Biochemist: The target is a ketosteroid isomerase homolog from Mesorhizobium: MSSFAEFMERREAAAEAYVRGRSDKVEAMASETEPSTFFGPDGKVLAGRSAIVASYQAGASRFGSDGESRLDVMQSAEGGDIAYWCGIQRAIVEMDGKAVPMNLRVTELFRREDGDWRLVHRHADFLRE

The starting nanobody is: EVQLVESGGGLVQPGGSLRLSCAASGFTFSDAEMSWVRQAPGKGLEWIGRISSSGNTKYNPSLKSLVTISRDNSKNTLYLQMNSLRAEDTATYYCAKRKYGFFAMDKGIIGDAYWGQGTTVTVSS

Computed backbone of the complex, before any changes:
């Protein structure tokens, strides 16, 4: 059973794989047993694993292989079967051969399912600096 | 327990090259961002750069032309290649692992981190 701190390293690695065009790791982290909810930076709400996985797949298909992403965690806590982090996701995505900055304010909630953490809620919006 | 052990330091002539290594254990190396930092005698810590789990690098702009960071996840080893060394590159070189929850500025400041013991590089005739 991994600690939430160890899990967050996997979460960061999955986020970088995603912006590099691979969605398999983020798909594996989506909740299997309860609806997940995503509030995206476009102002849309997605509910349920199928919609979220489809959104991951569609997003990853637009990214080239040279993106990068780092999670700058400002707060996190774990209590029983629930954990969260919030902070800044600093990313550069490659779209149509161009590097596009994508910096987001992010909060994510996780529930422990079958001995590992699964994403149940993500809220992200654009960082204005 | 996180352990980081640097090696490969020593005496080198100006203009020479060295590759430093950092053997890592006690965590899943392939998932972790890793960094190199150095401290010249009488000076503060200087961030050299970092490498993500996927191999993306970011360097201190003042050192970018002199250094290359790489990793071998199959050997749990982080590397620092240094070329065209100068007397001012004399320092103790450390590998570092960011602690989860650490909020770091990309301006060369390293907050809470796990550190190795360091390896000393001396650039001298």
């Amino acid at each position: 059973m991994s600690s939430f701190a160890e899990f967050m390293e996997r979460r960061e690695a999955a986020a970088e794989a995603y912006v590099r065009g691979r969605s398999d790791k983020v798909e594996a982290m989506a909740s299997e047993t309860e609806p997940s909810t995503f509030f995206g930076p476009d102002g849309k709400v997605l509910a349920g694993r199928s919609a979220i996985v489809a959104s991951y797949q569609a997003g990853a298909s637009r990214f080239g292989s040279d993106g990068e992403s780092r999670l700058d965690v400002m707060q996190s806590a774990e209590g029983g079967d629930i954990a969260y982090w919030c902070g800044i996701q600093r990313a550069i995505v490659e779209m149509d051969g161009k590097a596009v900055p994508m910096n987001l304010r992010v909060t994510e909630l996780f529930r422990r399912e079958d001995g590992d953490w699964r994403l149940v809620h993500r809220h992200a919006d654009f960082l204005r600096e | 327990e996180v352990q980081l052990v640097e090696s490969g330091g020593g005496l080198v002539q100006p203009g020479g090259s060295l590759r430093l290594s950092c053997a890592a254990s006690g965590f899943t190396f392939s998932d972790a961002e890793m960094s190199w930092v150095r401290q010249a005698p009488g000076k503060g810590l200087e961030w050299i750069g970092r490498i993500s789990s996927s191999g993306n690098t970011k360097y201190n702009p003042s050192l970018k032309s002199l250094v290359t960071i790489s990793r071998d996840n199959s050997k749990n080893t982080l590397y620092l290649q240094m070329n065209s060394l100068r007397a001012e590159d004399t320092a103790t070189y450390y590998c570092a692992k960011r602690k989860y929850g650490f909020f770091a500025m990309d301006k060369g400041i390293i907050g809470d981190a796990y550190w190795g013991q360091g390896t000393t590089v001396t650039v001298s005739s």

How does it sit?

Structural biologist: The complexes are modelled, and every binding outcome is predicted from them rather than measured. Numbering sequentially along each chain, CDR1 lies against target E9, R10 and R70, and CDR2 hydrogen-bonds to target E16 and R20. In CDR3, K97 and R98 pair with target acids, while Y100 lies between a target helix and strand.

Biochemist: What about E to Q at position 33 with S to N at position 52?

Structural biologist: Binder E33 forms a salt bridge with target R70, and S52 hydrogen-bonds to target E16. Predicted binding is weaker, with no reliable placement. Losing the charge or enlarging the serine could be responsible. The start remains our template, the best design so far.

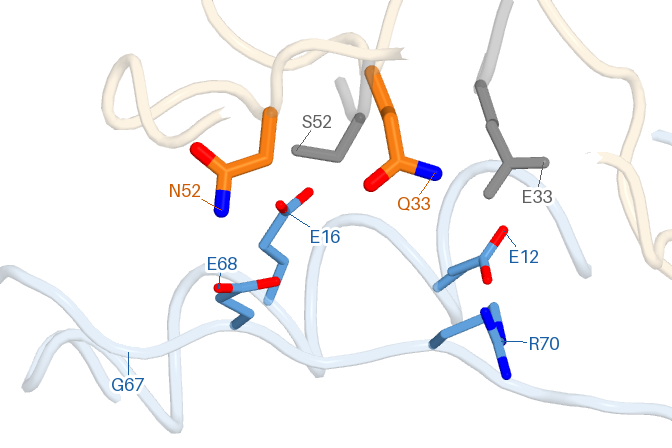
E to Q at position 33 and S to N at position 52 near target E16 and R70, with old side chains gray, new ones orange and target residues blue. Throughout, dashed lines are the polar contacts of just the one model drawn; the text goes by what most predictions agree on, which may be fewer bonds.

Biochemist: And N to R at position 56 with Y to F at position 100?

Structural biologist: N56 hydrogen-bonds to target E16, R20 and the G67 backbone; Y100 contacts target F4, A5, M8, V73 and S76. Predicted binding is about the same, so the template stays. Arginine gains a salt bridge to target E68, perhaps offsetting its proximity to positive R20 and phenylalanine's reduced packing.

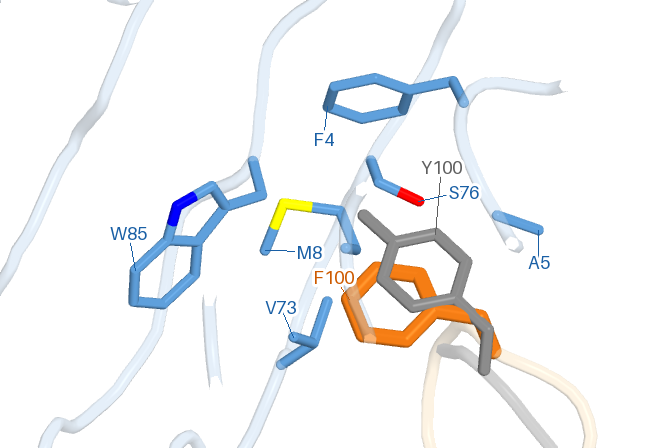
Y to F at position 100, with target M8 and V73.

Biochemist: S to G at position 52 and D to S at position 106?

Structural biologist: S52 bonds to target E16, while D106 in CDR3 has no stable partner. The variant is predicted to bind more weakly. Its pose is uncertain, but the missing hydroxyl at 52 is a plausible cause.

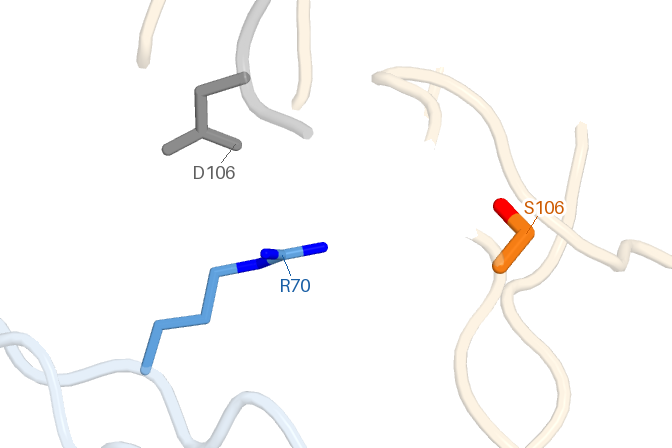
D to S at position 106, overlaid on the template's pose near target R70.

Biochemist: A to E at position 104 and D to L at position 112?

Structural biologist: Both are in CDR3, where A104 grazes target R70 and D72, and D112 makes no lasting contact. The modelled interface improves, making this the template. Neither new residue steadily touches the target, so contacts don't explain the gain.

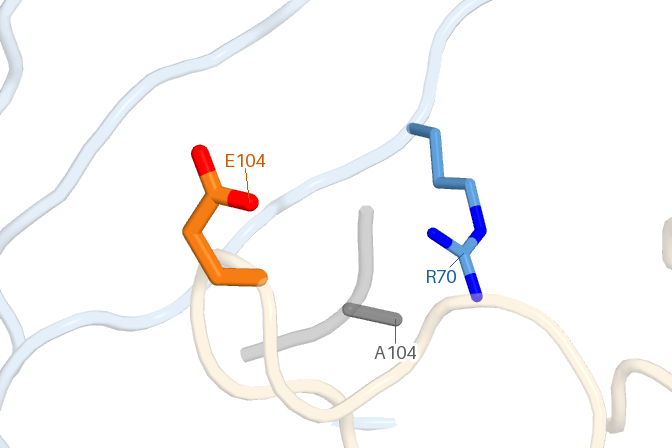
A to E at position 104, near target R70.

Biochemist: What follows from F to I at position 103 with M to D at position 105?

Structural biologist: F103 rests on target D72 and M74; M105 has no regular partner. Predicted binding is stronger, and both mutations carry forward. I103 only brushes target D72, and D105 target R70. Extra negative charge near that arginine may help, though neither mutation is isolated.

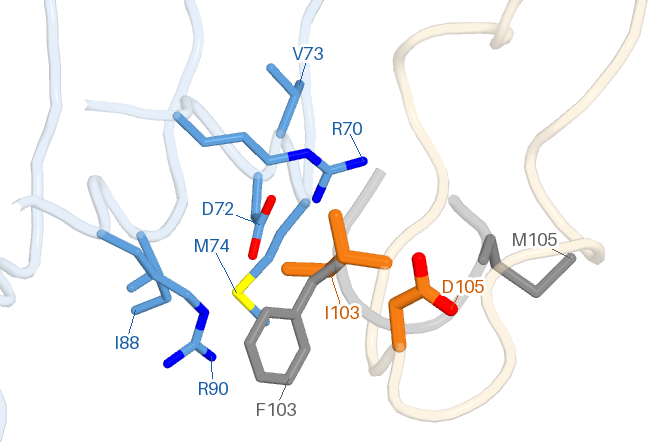
F to I at position 103 and M to D at position 105, with target R70, D72 and M74.

Biochemist: And F to A at position 102 alone?

Structural biologist: F102 just reaches target V73. The variant is predicted to bind more tightly and becomes the template. Alanine skims target R70, L71 and D72, while binder E104 gains a salt bridge to R70. Removing the ring may let the loop settle against the strand.

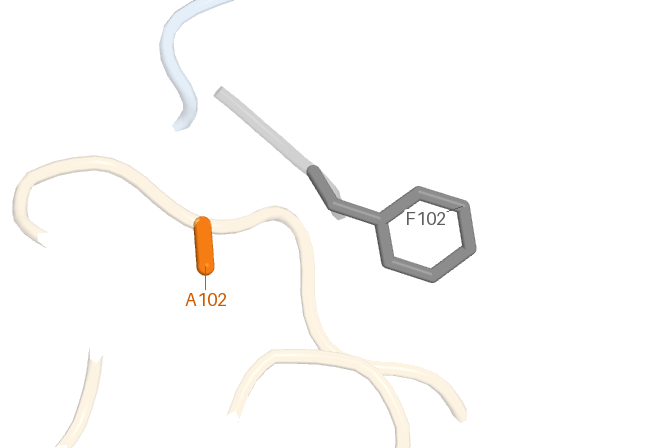
F to A at position 102, with the old binder overlaid on the new pose.

Biochemist: Y to F at position 100 with I to F at position 103?

Structural biologist: Y100 now contacts target A5 and M8 and hydrogen-bonds to S76; I103 lies against target D72. The modelled interface deteriorates. F100 shifts toward target E9 and E12, F103 grazes target V73, and binder G101 loses its backbone bond to V73. The tyrosine hydroxyl may help position this loop, although the bulkier 103 could also disturb it.

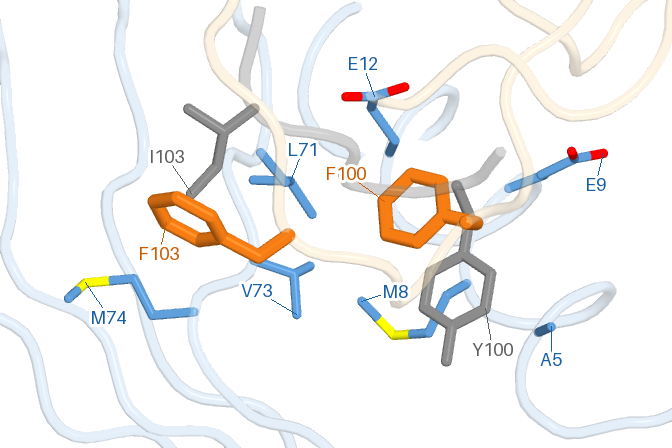
Y to F at position 100 and I to F at position 103, with target M8, E12 and V73.

Biochemist: S to W at position 53 and N to Y at position 56?

Structural biologist: S53 hydrogen-bonds to target E16, and N56 leans on target E68. Predicted binding is far weaker, without a dependable pose. The large rings may crowd CDR2 away from the surface.

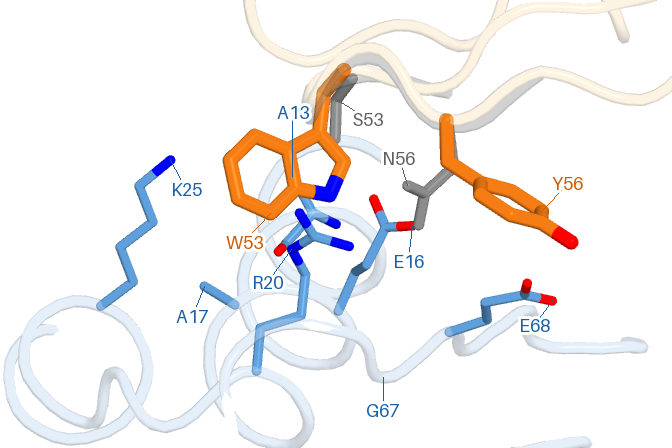
S to W at position 53 and N to Y at position 56, overlaid on the template's pose near target E16 and E68.

Biochemist: How does the step with N to S at position 56 and R to K at position 98 fare?

Structural biologist: N56 touches target E68. R98 pairs with target E12, lies against R70 and hydrogen-bonds to the L71 backbone. This is expected to be a much weaker binder. Serine makes only glancing contacts. Lysine keeps the salt bridge but loses the packing and backbone bond, suggesting that charge alone cannot replace arginine's flat, hydrogen-bonding head.

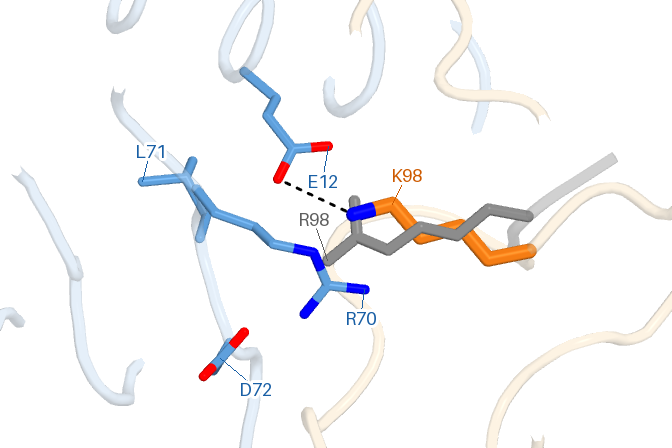
R to K at position 98, with target E12, R70 and L71.

Biochemist: S to W at position 52 with Y to F at position 100?

Structural biologist: Their hydroxyls bond to target E16 and S76, respectively. The modelled interface deteriorates sharply, leaving the placement uncertain. Both hydroxyls disappear, and tryptophan probably struggles to fit in a serine's space.

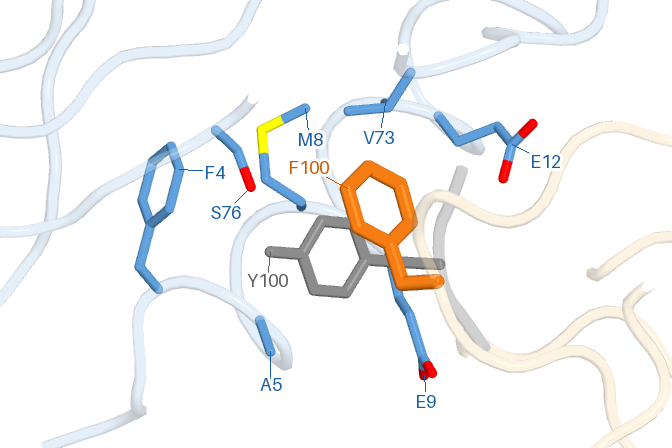
Y to F at position 100, with target M8, V73 and S76.

Biochemist: R to G at position 50 and G to A at position 101?

Structural biologist: R50 lies against target R70 despite their like charges, and G101 bonds backbone to backbone with target V73. The variant is predicted to bind far more weakly. No trustworthy pose emerges; lost arginine packing or a methyl group crowding the strand could explain it.

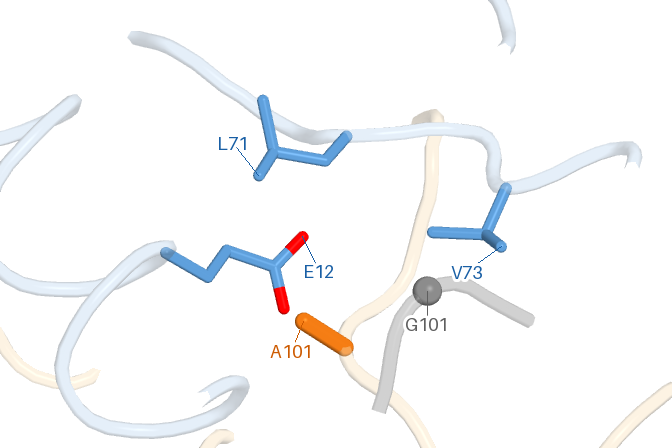
G to A at position 101, overlaid on the template's pose near target L71 and V73.

Biochemist: A to Y at position 32 with R to K at position 98?

Structural biologist: A32 in CDR1 brushes target E9, while R98 links target E12, R70 and L71. Predicted binding is much weaker, and the pose is unresolved. Lysine again comes under suspicion, though tyrosine's bulk may contribute.

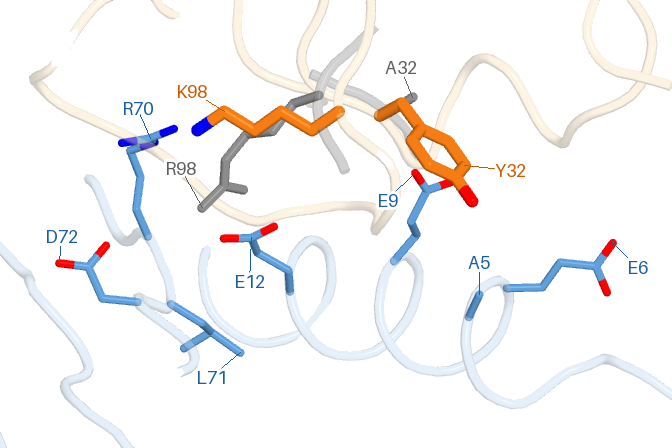
A to Y at position 32 and R to K at position 98, overlaid on the template's pose near target E9, E12 and R70.

Biochemist: D to E at position 31 and N to S at position 56?

Structural biologist: D31 sits against target E9 and R10, and N56 against target E68. The modelled interface improves, giving a new template. E31 contacts target R10 and A13, S56 hydrogen-bonds to target E68, and I103 gains packing against target V73. The new bond may help. Serine's acceptability here also points to lysine as the likelier problem in their earlier pairing.

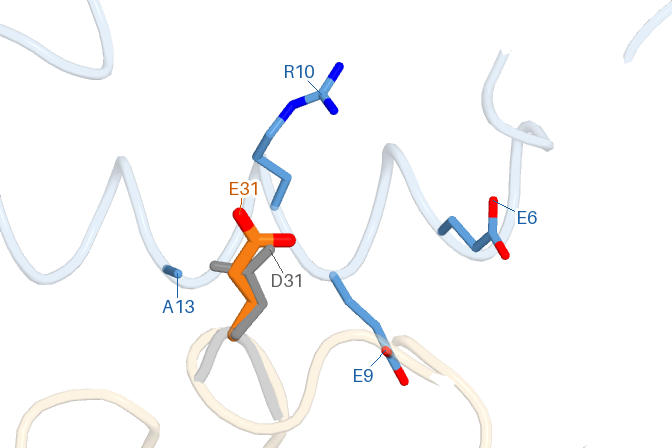
D to E at position 31, with target E9, R10 and A13.

Biochemist: What about S to P at position 53?

Structural biologist: In this template, S53 lightly touches target A13 and E16. Predicted binding is weaker. Proline rests on A13 and binder G101 gains a bond to target E12, but S54 loses packing against target E16, and S56 and Y100 lose their bonds to target E68 and S76. Proline's rigid backbone may shift the whole fit.

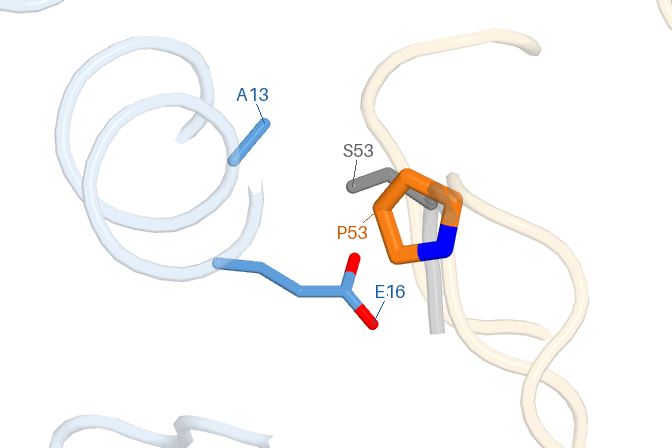
S to P at position 53, with target A13 and E16.

Biochemist: S to R at position 56 and G to R at position 101?

Structural biologist: S56 bonds to target E68, and G101 to the target V73 backbone. This is expected to be a far weaker binder, with no clear placement. Arginine at 56 appears tolerable in an earlier step, so crowding at 101 is the likelier cause.

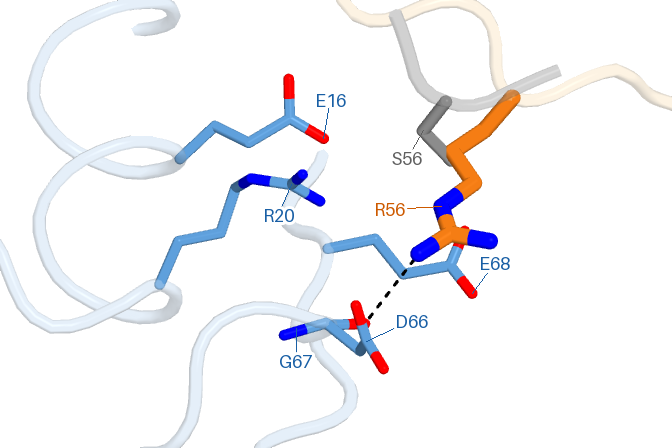
S to R at position 56, with target R20 and E68.

Biochemist: E to D at position 31 and I to G at position 110?

Structural biologist: E31 contacts target R10 and A13; I110 in CDR3 has no persistent contact. Predicted binding is stronger, and both mutations are kept. D31 holds those contacts and regains target E9, while G110 has no steady partner. A better fit at 31 or altered loop flexibility could contribute.

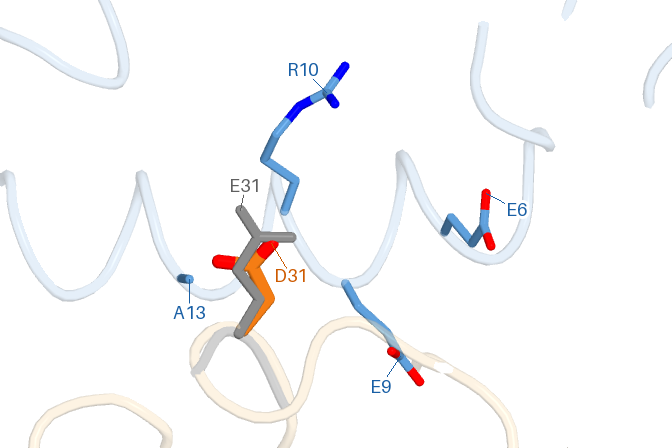
E to D at position 31, with target E9, R10 and A13.

Biochemist: Which design comes out best overall?

Structural biologist: That one, with a confidently modelled interface and far stronger predicted binding than the start: EVQLVESGGGLVQPGGSLRLSCAASGFTFSDAEMSWVRQAPGKGLEWIGRISSSGSTKYNPSLKSLVTISRDNSKNTLYLQMNSLRAEDTATYYCAKRKYGAIEDDKGIGGLAYWGQGTTVTVSS

It differs from the start by carrying S56, A102, I103, E104, D105, G110 and L112.

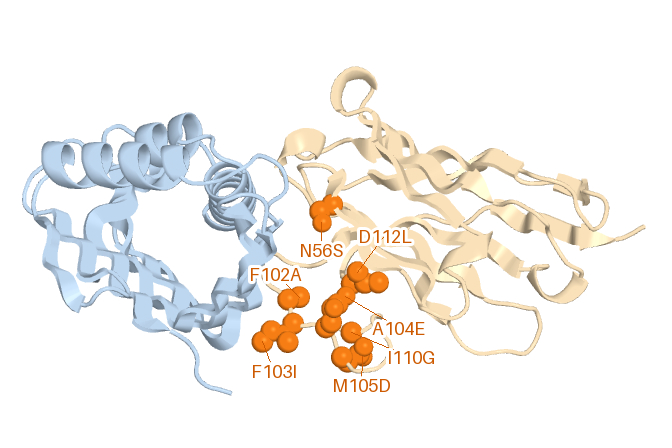
The final complex, target pale blue and binder pale orange, with side chains that differ from the start as orange spheres.

Biochemist: So what does this target want from a binder?

Structural biologist: The predictions favor a CDR3 that fits closely along the target strand: arginine at 98 for target E12 and L71, tyrosine at 100 for the patch around target M8 and the bond to S76, and glycine at 101 against target V73. They also favor small alanine at 102 and, less separably, isoleucine at 103 with acids at 104 and 105 near target R70.

Around that core, binder D31 and K97 meet target E9, while binder E33 and R50 meet target R70. Serines at 52, 53, 54 and 56 suit the surface around target A13, E16 and E68. Most mutations come in pairs, so individual blame is tentative, but the predictions argue against bulk at 52, 53 or 101, proline at 53, and lysine at 98.